# Redesigning a minibinder for a redox-active protein

The target is a redox-active protein from Labilibaculum antarcticum.

Target sequence: MSFPHKKTKADIALKYFHKPPGYFNCAQAIYKSFQEEYQITNDEIIEFSKYGNGKAKDGNCGAYYSALELLKDKPELVDEFTRRFQEKSEYLSCFDIRFNYSMSCTNLVRLASDLLEELTPLSSEK

Starting binder sequence: NSVEERFREFLKSRGAKPGQSAKELFLLFMDFLAENPKEILGNASEEEEQRLQAMGKRVILEYQAQ

This is the structural model for those sequences.
Amino acid sequence: MSFPHKKTKADIALKYFHKPPGYFNCAQAIYKSFQEEYQITNDEIIEFSKYGNGKAKDGNCGAYYSALELLKDKPELVDEFTRRFQEKSEYLSCFDIRFNYSMSCTNLVRLASDLLEELTPLSSEK
Amino acid sequence: NSVEERFREFLKSRGAKPGQSAKELFLLFMDFLAENPKEILGNASEEEEQRLQAMGKRVILEYQAQ
């Protein structure tokens, strides 16, 4: 008897990140992974294309930006997420992380997804 | 043509200048990747992604140094 293997949010995000059919960027991949839990519309995911590729506020990593948008109503979680994210990424801006620290986009998407899931255990168990 | 040759051609087509800032050239590199995600990023392993990043950084530094 095999146990059901529940996909992590990182697994879901990376399924869509730069993959068909939408070839989502990092900002969109986070939104897609958490779509059900935050009731995100498909139009919102399309709109979030504009926050990838170093184009988010302050040039920030799009995965980080999307995570903050989902946490925006919980400022203590925003602070903790930022601290833990930056502990691994060294920087927040896409340029600094990618160019100066050389952490991959795949790892940034994984990191943001894992931290979101860890800090906001969004269980649909009822 | 190699992915590097395509990136260099992309930079020319977007009017990249000798001595242009690394941040501006990095954003062009991001635009280059986004135009052809199926061909360049589709199914790329994490190792292949790292090699793409290293290539992009090398080309950017060459432009910046001109």
């Amino acid at each position: 008897m095999s146990f059901p293997h529940k996909k992590t949010k990182a697994d879901i995000a990376l399924k869509y990140f730069h993959k068909p059919p939408g070839y989502f960027n990092c900002a969109q991949a986070i939104y897609k992974s958490f779509q059900e839990e935050y009731q995100i519309t498909n139009d919102e995911i399309i709109e979030f294309s504009k926050y990838g590729n170093g184009k988010a506020k302050d040039g920030n990593c799009g995965a980080y930006y999307s995570a903050l948008e989902l946490l925006k109503d919980k400022p203590e979680l925003v602070d903790e997420f930022t601290r833990r994210f930056q502990e691994k990424s060294e920087y927040l801006s896409c340029f600094d992380i990618r160019f100066n620290y050389s952490m991959s986009c795949t790892n940034l998407v994984r990191l943001a997804s894992d931290l979101l899931e860890e800090l906001t255990p969004l269980s649909s168990e009822k | 043509n190699s992915v590097e040759e395509r990136f260099r051609e992309f930079l020319k087509s977007r009017g990249a200048k000798p001595g242009q800032s690394a941040k501006e050239l990095f954003l062009l590199f991001m635009d280059f990747l986004a135009e052809n995600p199926k061909e360049i990023l589709g199914n790329a392993s994490e190792e292949e992604e790292q090699r793409l990043q290293a290539m992009g950084k090398r080309v950017i530094l060459e432009y910046q140094a001109q």

Every structure and binding outcome here comes from computational prediction rather than measurement.

## The second helix and the target's aromatic residues

Might a binder with serine in place of Ala22, valine in place of Pro37 and methionine in place of Gln53 bind more poorly? No, it is predicted to bind better. Ser22 still rests on target Phe95 and Phe99, while Val37 adds target His18 to proline's contact with target Tyr23. Met53 trades a hydrogen bond to target Arg98 for packing, and binder Gly42 gains a backbone hydrogen bond to target Lys19. All three replacements enter the parent, the best design so far.

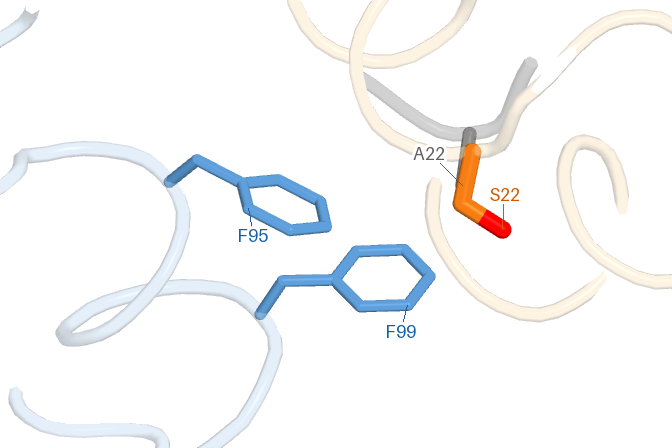
Serine in place of Ala22 near target Phe95 and Phe99, with the old side chain gray, the new one orange and target residues blue. Throughout, dashed lines are the polar contacts of just the one model drawn; the text counts only contacts that most of the models share.

Where does a mutant with glutamine in place of Lys23 and valine in place of Leu41 stand? Behind the parent, in the prediction. The new residues keep their respective partners, target Phe95 and His18, but binder Glu46 loses a hydrogen bond to target Ser104. The shorter valine may cover His18 less well.

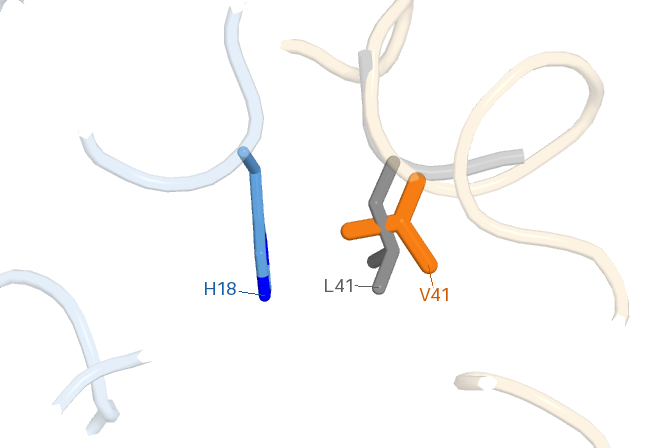
Valine in place of Leu41, beside target His18.

Do aspartate in place of Ser22, proline in place of Val37 and alanine in place of Gly42 push affinity up or down? Down, as modelled. Asp22 loses target Phe99 and Pro37 loses target His18, although Ala42 gains packing on target Tyr23. The lost ring contacts probably outweigh that gain.

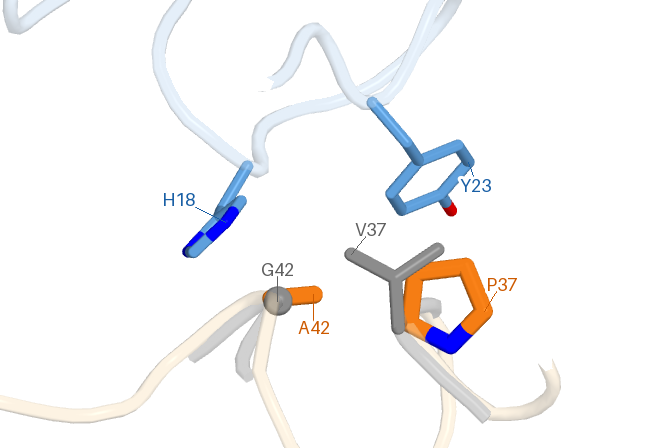
Alanine in place of Gly42 and proline in place of Val37, with target His18 and Tyr23.

## Around target Arg98

Does the binder do better with leucine in place of Phe26, threonine in place of Leu27 and tyrosine in place of Glu49? No, predicted binding is far worse, with no reliable placement on the target. In the parent, Phe26 nestles among target Cys94, Phe95, Arg98 and Phe99, and Leu27 touches target Gly54. Glu49 forms a salt bridge with Arg98 and hydrogen bonds to target Thr106 and the Cys105 backbone. Any of these could be the costly loss.

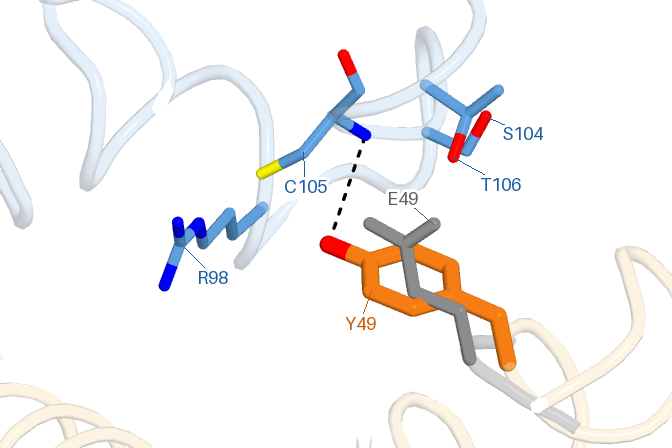
Tyrosine in place of Glu49, with target Arg98, Ser104, Cys105 and Thr106.

Might serine in place of Gly42, lysine in place of Glu46 and aspartate in place of Gln50 weaken binding? No, it should be similar, and the parent stays. Hydrogen bonds disappear from position 46 to target Ser104 and Asn107, and from position 50 to the target's Ser102 backbone. Ser42 may compensate by bonding to the target's His18 backbone and packing on its Tyr23.

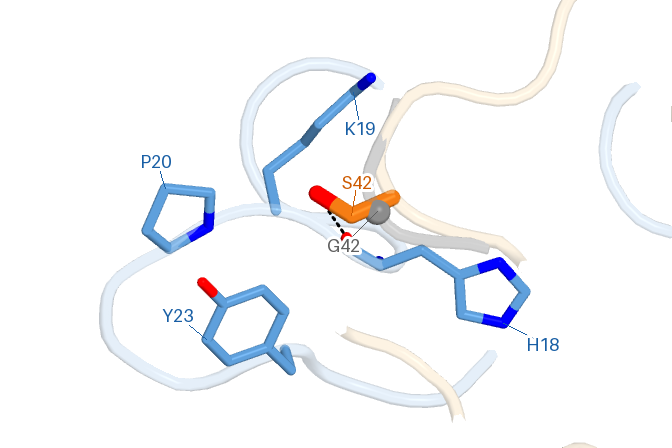
Serine in place of Gly42, near target His18, Lys19 and Tyr23.

How does a mutant with methionine in place of Phe26, asparagine in place of Ala34 and tyrosine in place of Lys38 compare? It is predicted to fall far behind, with no dependable binding pose. The parent's Ala34 only grazes target Asn53, and its Lys38 lies against target Tyr23. Flexible methionine may be a poor substitute for a flat ring, though the other replacements could contribute.

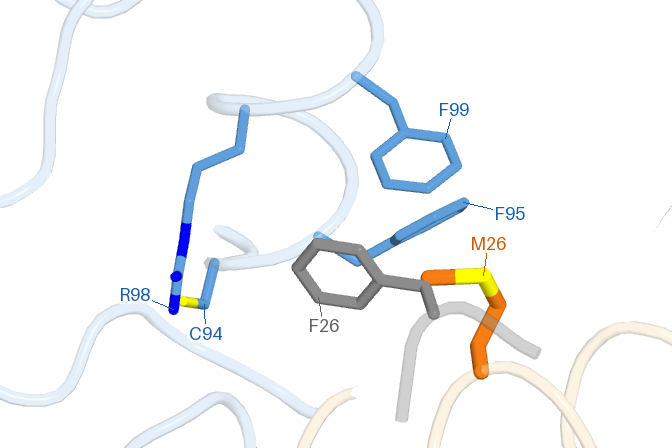
Methionine in place of Phe26, with target Cys94, Phe95, Arg98 and Phe99.

Which way do aspartate in place of Glu49 and arginine in place of Met53 move affinity? Down, by prediction. Aspartate keeps the charge but seems too short, losing the salt bridge and hydrogen bonds and only brushing target Arg98 and Ser104. Arg53 still packs on Arg98, but brings a like charge close to it.

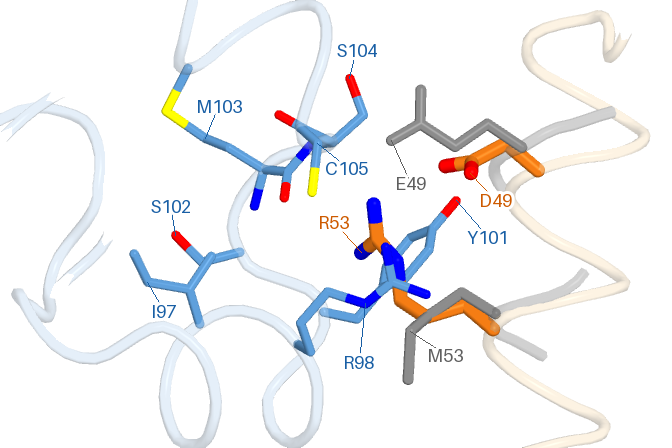
Arginine in place of Met53 and aspartate in place of Glu49, around target Arg98, Ser104 and Cys105.

Is binding better with histidine in place of Phe26, glycine in place of Glu49 and methionine in place of Leu61? No, it is computed to be far worse, and the binder's position becomes uncertain. Histidine is smaller and more polar than phenylalanine, and glycine has no side chain to offer target Arg98. Either may matter more than altering Leu61's contact with target Phe99.

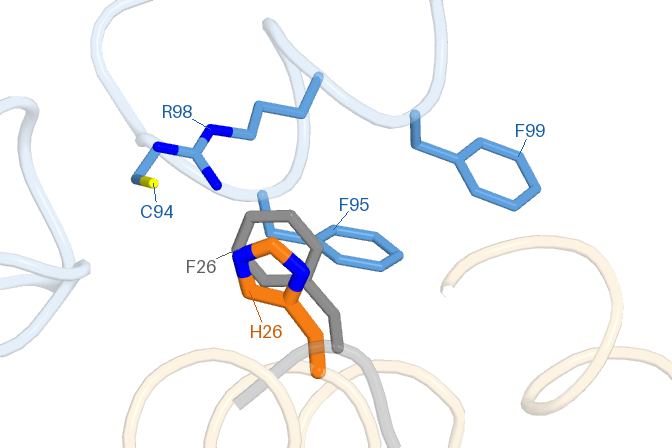
Histidine in place of Phe26, with target Cys94, Phe95, Arg98 and Phe99.

## Target Phe95 and the surrounding loops

Might tyrosine in place of Lys23 and phenylalanine in place of Leu41 make a poorer binder? Yes, weaker binding is expected. Tyr23 of the binder still meets target Phe95, and Phe41 still meets target His18, so the contacts leave the decline unexplained.

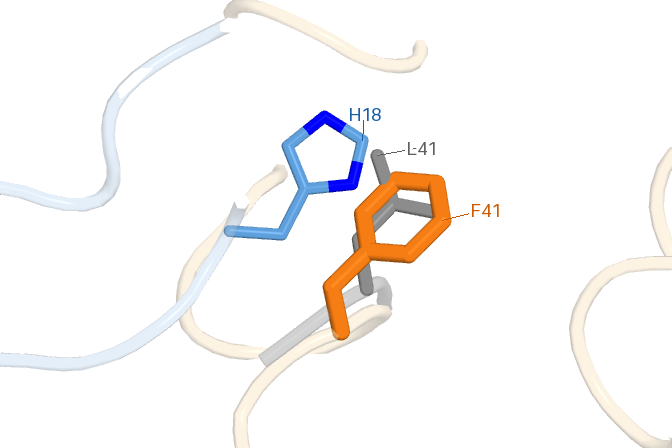
Phenylalanine in place of Leu41, beside target His18.

Where do phenylalanine in place of Glu46, glutamate in place of Met53 and isoleucine in place of Leu61 leave the binder? About level in predicted binding, so the parent is retained. Phe46 packs on target Thr106 but gives up glutamate's hydrogen bonds, and Ile61 keeps target Phe99. Glu53 gains a salt bridge with target Arg98, perhaps balancing the loss.

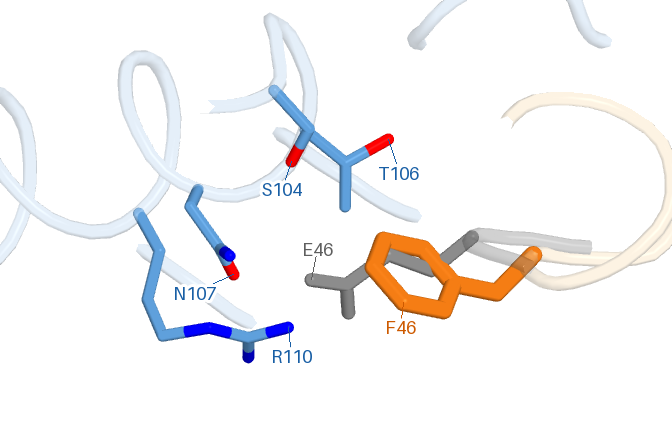
Phenylalanine in place of Glu46, near target Ser104, Thr106 and Asn107.

Does affinity rise or fall with asparagine in place of Phe26, arginine in place of Met30 and leucine in place of Ala44? It is predicted to fall sharply, leaving no trustworthy pose. Small, polar asparagine is unlikely to reproduce the ring's packing. Arginine adds charge where Met30 rests on target Asn53, while the original Ala44 hardly reaches target Lys19.

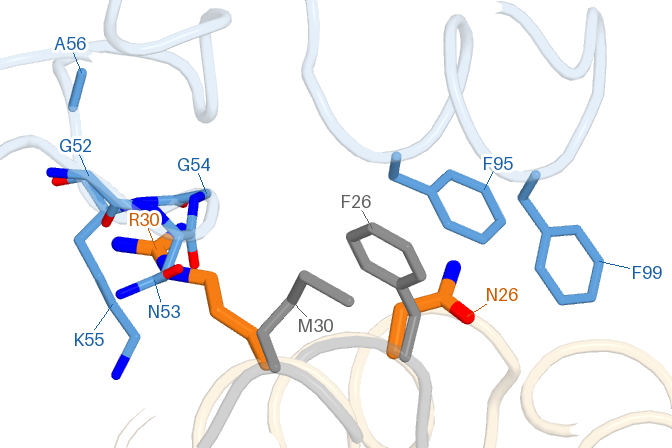
Asparagine in place of Phe26 and arginine in place of Met30, overlaid on the parent's pose near target Asn53, Lys55, Phe95 and Phe99.

Does the binder do better with threonine in place of Ser21 and glutamate in place of Lys23? Yes, the prediction improves, and this mutant becomes the parent. Loop position 21 has no lasting target contact either way, and Glu23 packs on target Phe95 as lysine does. Binder Glu49 gains packing on target Ser104. The charge reversal may suit a site containing target Lys55 and Arg98, but no new salt bridge appears.

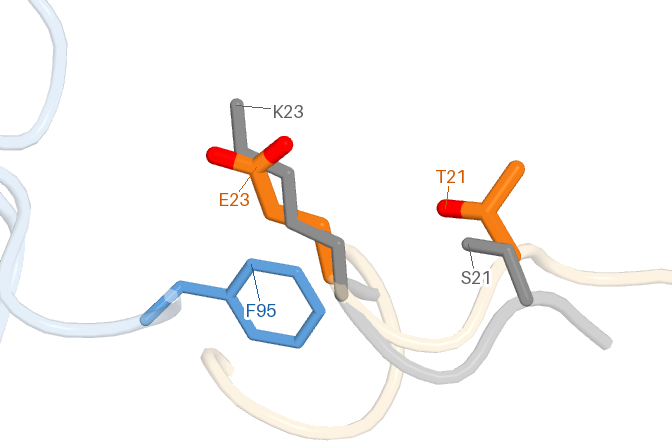
Glutamate in place of Lys23 and threonine in place of Ser21, with target Phe95.

Might tyrosine in place of Lys38 and histidine in place of Glu46 weaken binding? Yes, much poorer binding is expected. Tyr38 still touches target Tyr23. His46 keeps a hydrogen bond to target Ser104 but loses the one to Asn107, and binder Gln50 stops packing on Ser104. Earlier mutants tolerate losing Glu46, which casts some suspicion on Tyr38.

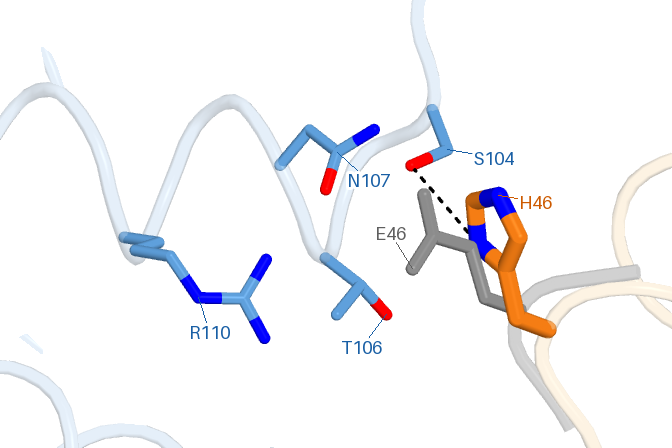
Histidine in place of Glu46, near target Ser104, Thr106 and Asn107.

How does a mutant with serine in place of Gly19, lysine in place of Glu23 and alanine in place of Val37 stand? Behind the parent, as modelled. Ser19 stays off the target, and Lys23 keeps target Phe95. Alanine appears too small to reach target His18 and Tyr23, and binder Gly42 loses its backbone bond to target Lys19.

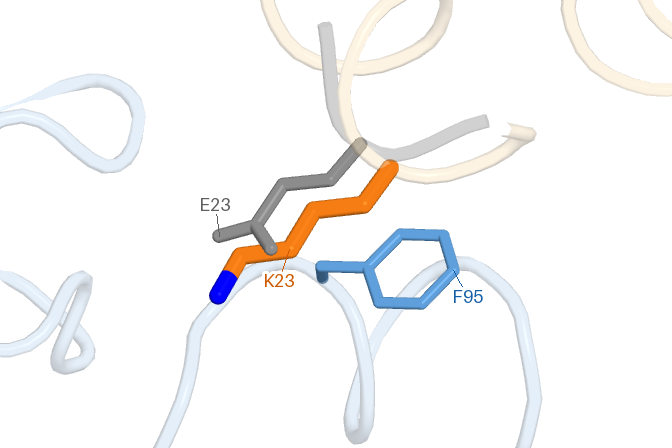
Lysine in place of Glu23, beside target Phe95.

## The third helix and the patch around target Phe99

Do valine in place of Leu33 and threonine in place of Ile60 raise or lower affinity? They lower it greatly, in the prediction. Position 33 has no stable target contact, and Thr60 still touches target Phe99. Yet binder Phe26, Leu27 and Glu46 lose contacts with target Cys94, Gly54 and Ser104 respectively, while binder Met30 picks up Cys94. The smaller side chains may shift how the helices pack.

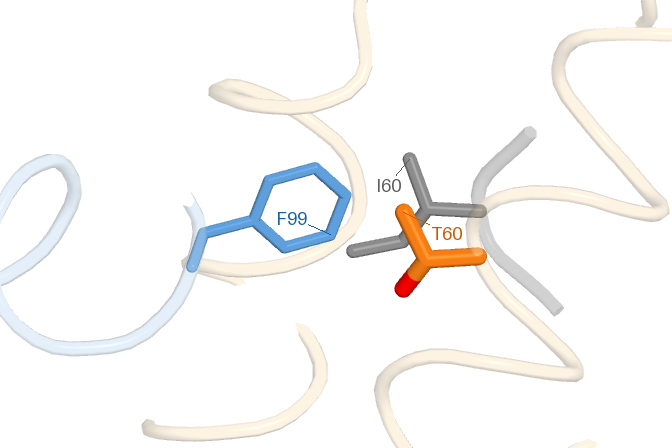
Threonine in place of Ile60, beside target Phe99.

Is binding better with alanine in place of Glu9, alanine in place of Gly56 and tyrosine in place of Leu61? Yes, it is predicted to improve, and all three join the parent. Tyr61 packs on target Phe99, which leucine only skims by this stage, and binder Met53 now reaches that ring too. Neither alanine holds a target contact, though Ala56 may steady the third helix.

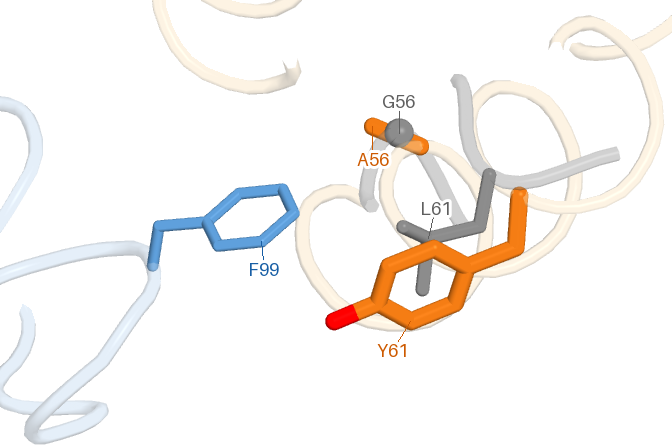
Tyrosine in place of Leu61 and alanine in place of Gly56, with target Phe99.

Might glutamine in place of Phe26 and alanine in place of Tyr61 give poorer binding? Yes, far poorer binding is expected, and no convincing pose emerges. Both replacements remove a ring that packs on target Phe99, probably stripping away much of the hydrophobic contact.

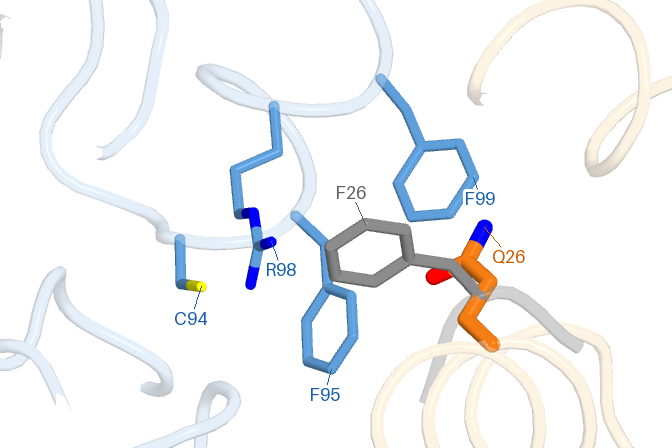
Glutamine in place of Phe26, with target Cys94, Phe95, Arg98 and Phe99.

Where does a mutant with phenylalanine in place of Val37, glutamine in place of Glu49 and glutamine in place of Tyr61 stand? Far behind in predicted binding. Phe37 loses target His18, and Gln61 loses target Phe99. Gln49 has glutamate's length without its charge, and forms neither the salt bridge to target Arg98 nor the hydrogen bonds to target Cys105 and Thr106.

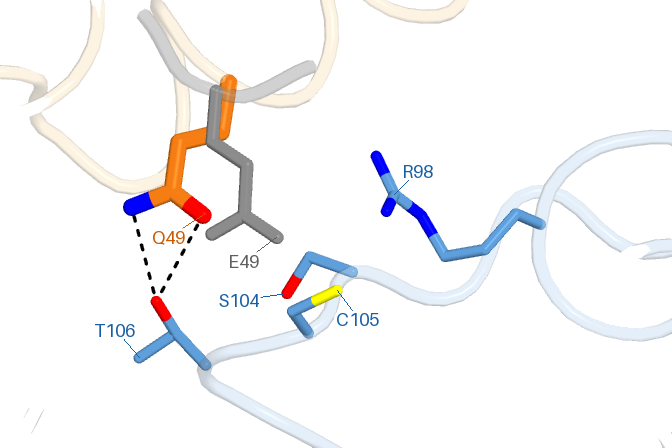
Glutamine in place of Glu49, with target Arg98, Ser104, Cys105 and Thr106.

Which way do lysine in place of Glu23, tryptophan in place of Phe26 and asparagine in place of Asp31 push affinity? Steeply down, as computed. Lys23 keeps target Phe95, but Trp26 loses target Cys94, and Asn31 turns a salt bridge with target Lys55 into a hydrogen bond. Binder Leu27 and Met53 also lose target Gly54 and Phe99 respectively, suggesting that the bigger ring disturbs the fit.

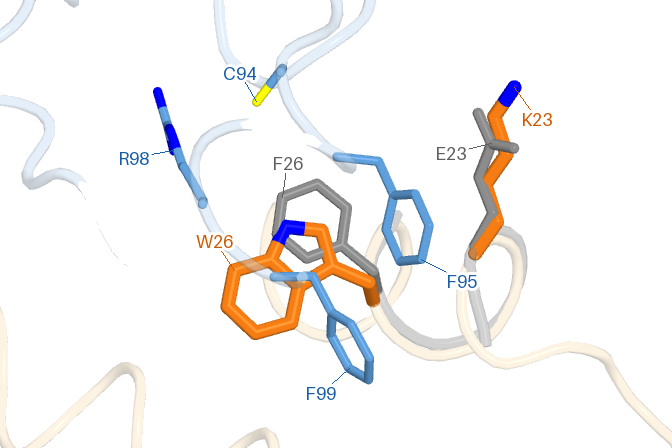
Tryptophan in place of Phe26 and lysine in place of Glu23, near target Cys94, Phe95, Arg98 and Phe99.

## What this target wants

The best design carries Ala9, Thr21, Ser22, Glu23, Val37, Met53, Ala56 and Tyr61. It is predicted to bind far better than the starting binder, with a confidently modelled interface.

Final binder sequence: NSVEERFRAFLKSRGAKPGQTSEELFLLFMDFLAENVKEILGNASEEEEQRLMAMAKRVIYEYQAQ

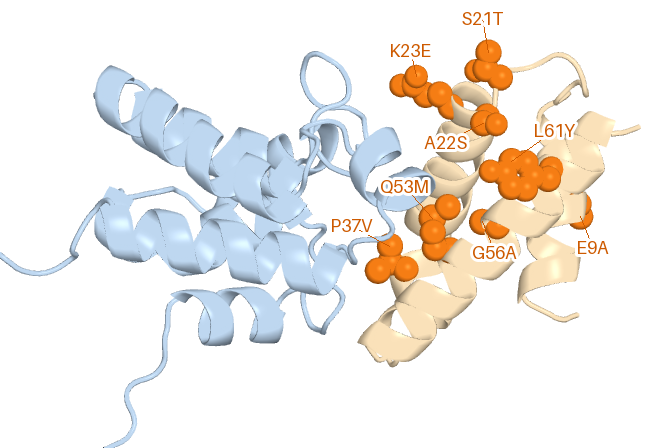
The final complex, with the target pale blue, the binder pale orange and side chains that differ from the start as orange spheres.

Every mutant combines replacements, so individual preferences are inferences. The predictions most consistently favor phenylalanine at binder position 26, against target Cys94, Phe95, Arg98 and Phe99, and glutamate at 49, with the reach and charge to engage target Arg98, Cys105 and Thr106. Around target Phe99, they favor a small, uncharged residue at binder position 22, methionine at 53, isoleucine at 60 and tyrosine at 61.

Near target His18, they favor the binder's medium-sized hydrophobic Val37 and Leu41. Its acidic Glu23 and Asp31 also look worth keeping, the latter paired with target Lys55, while its positions 46 and 50 seem more forgiving. The predictions argue against replacing binder Phe26 or Glu49, putting positive charge beside target Arg98, using tyrosine at binder position 38, or shrinking binder Leu33 and Ile60 together.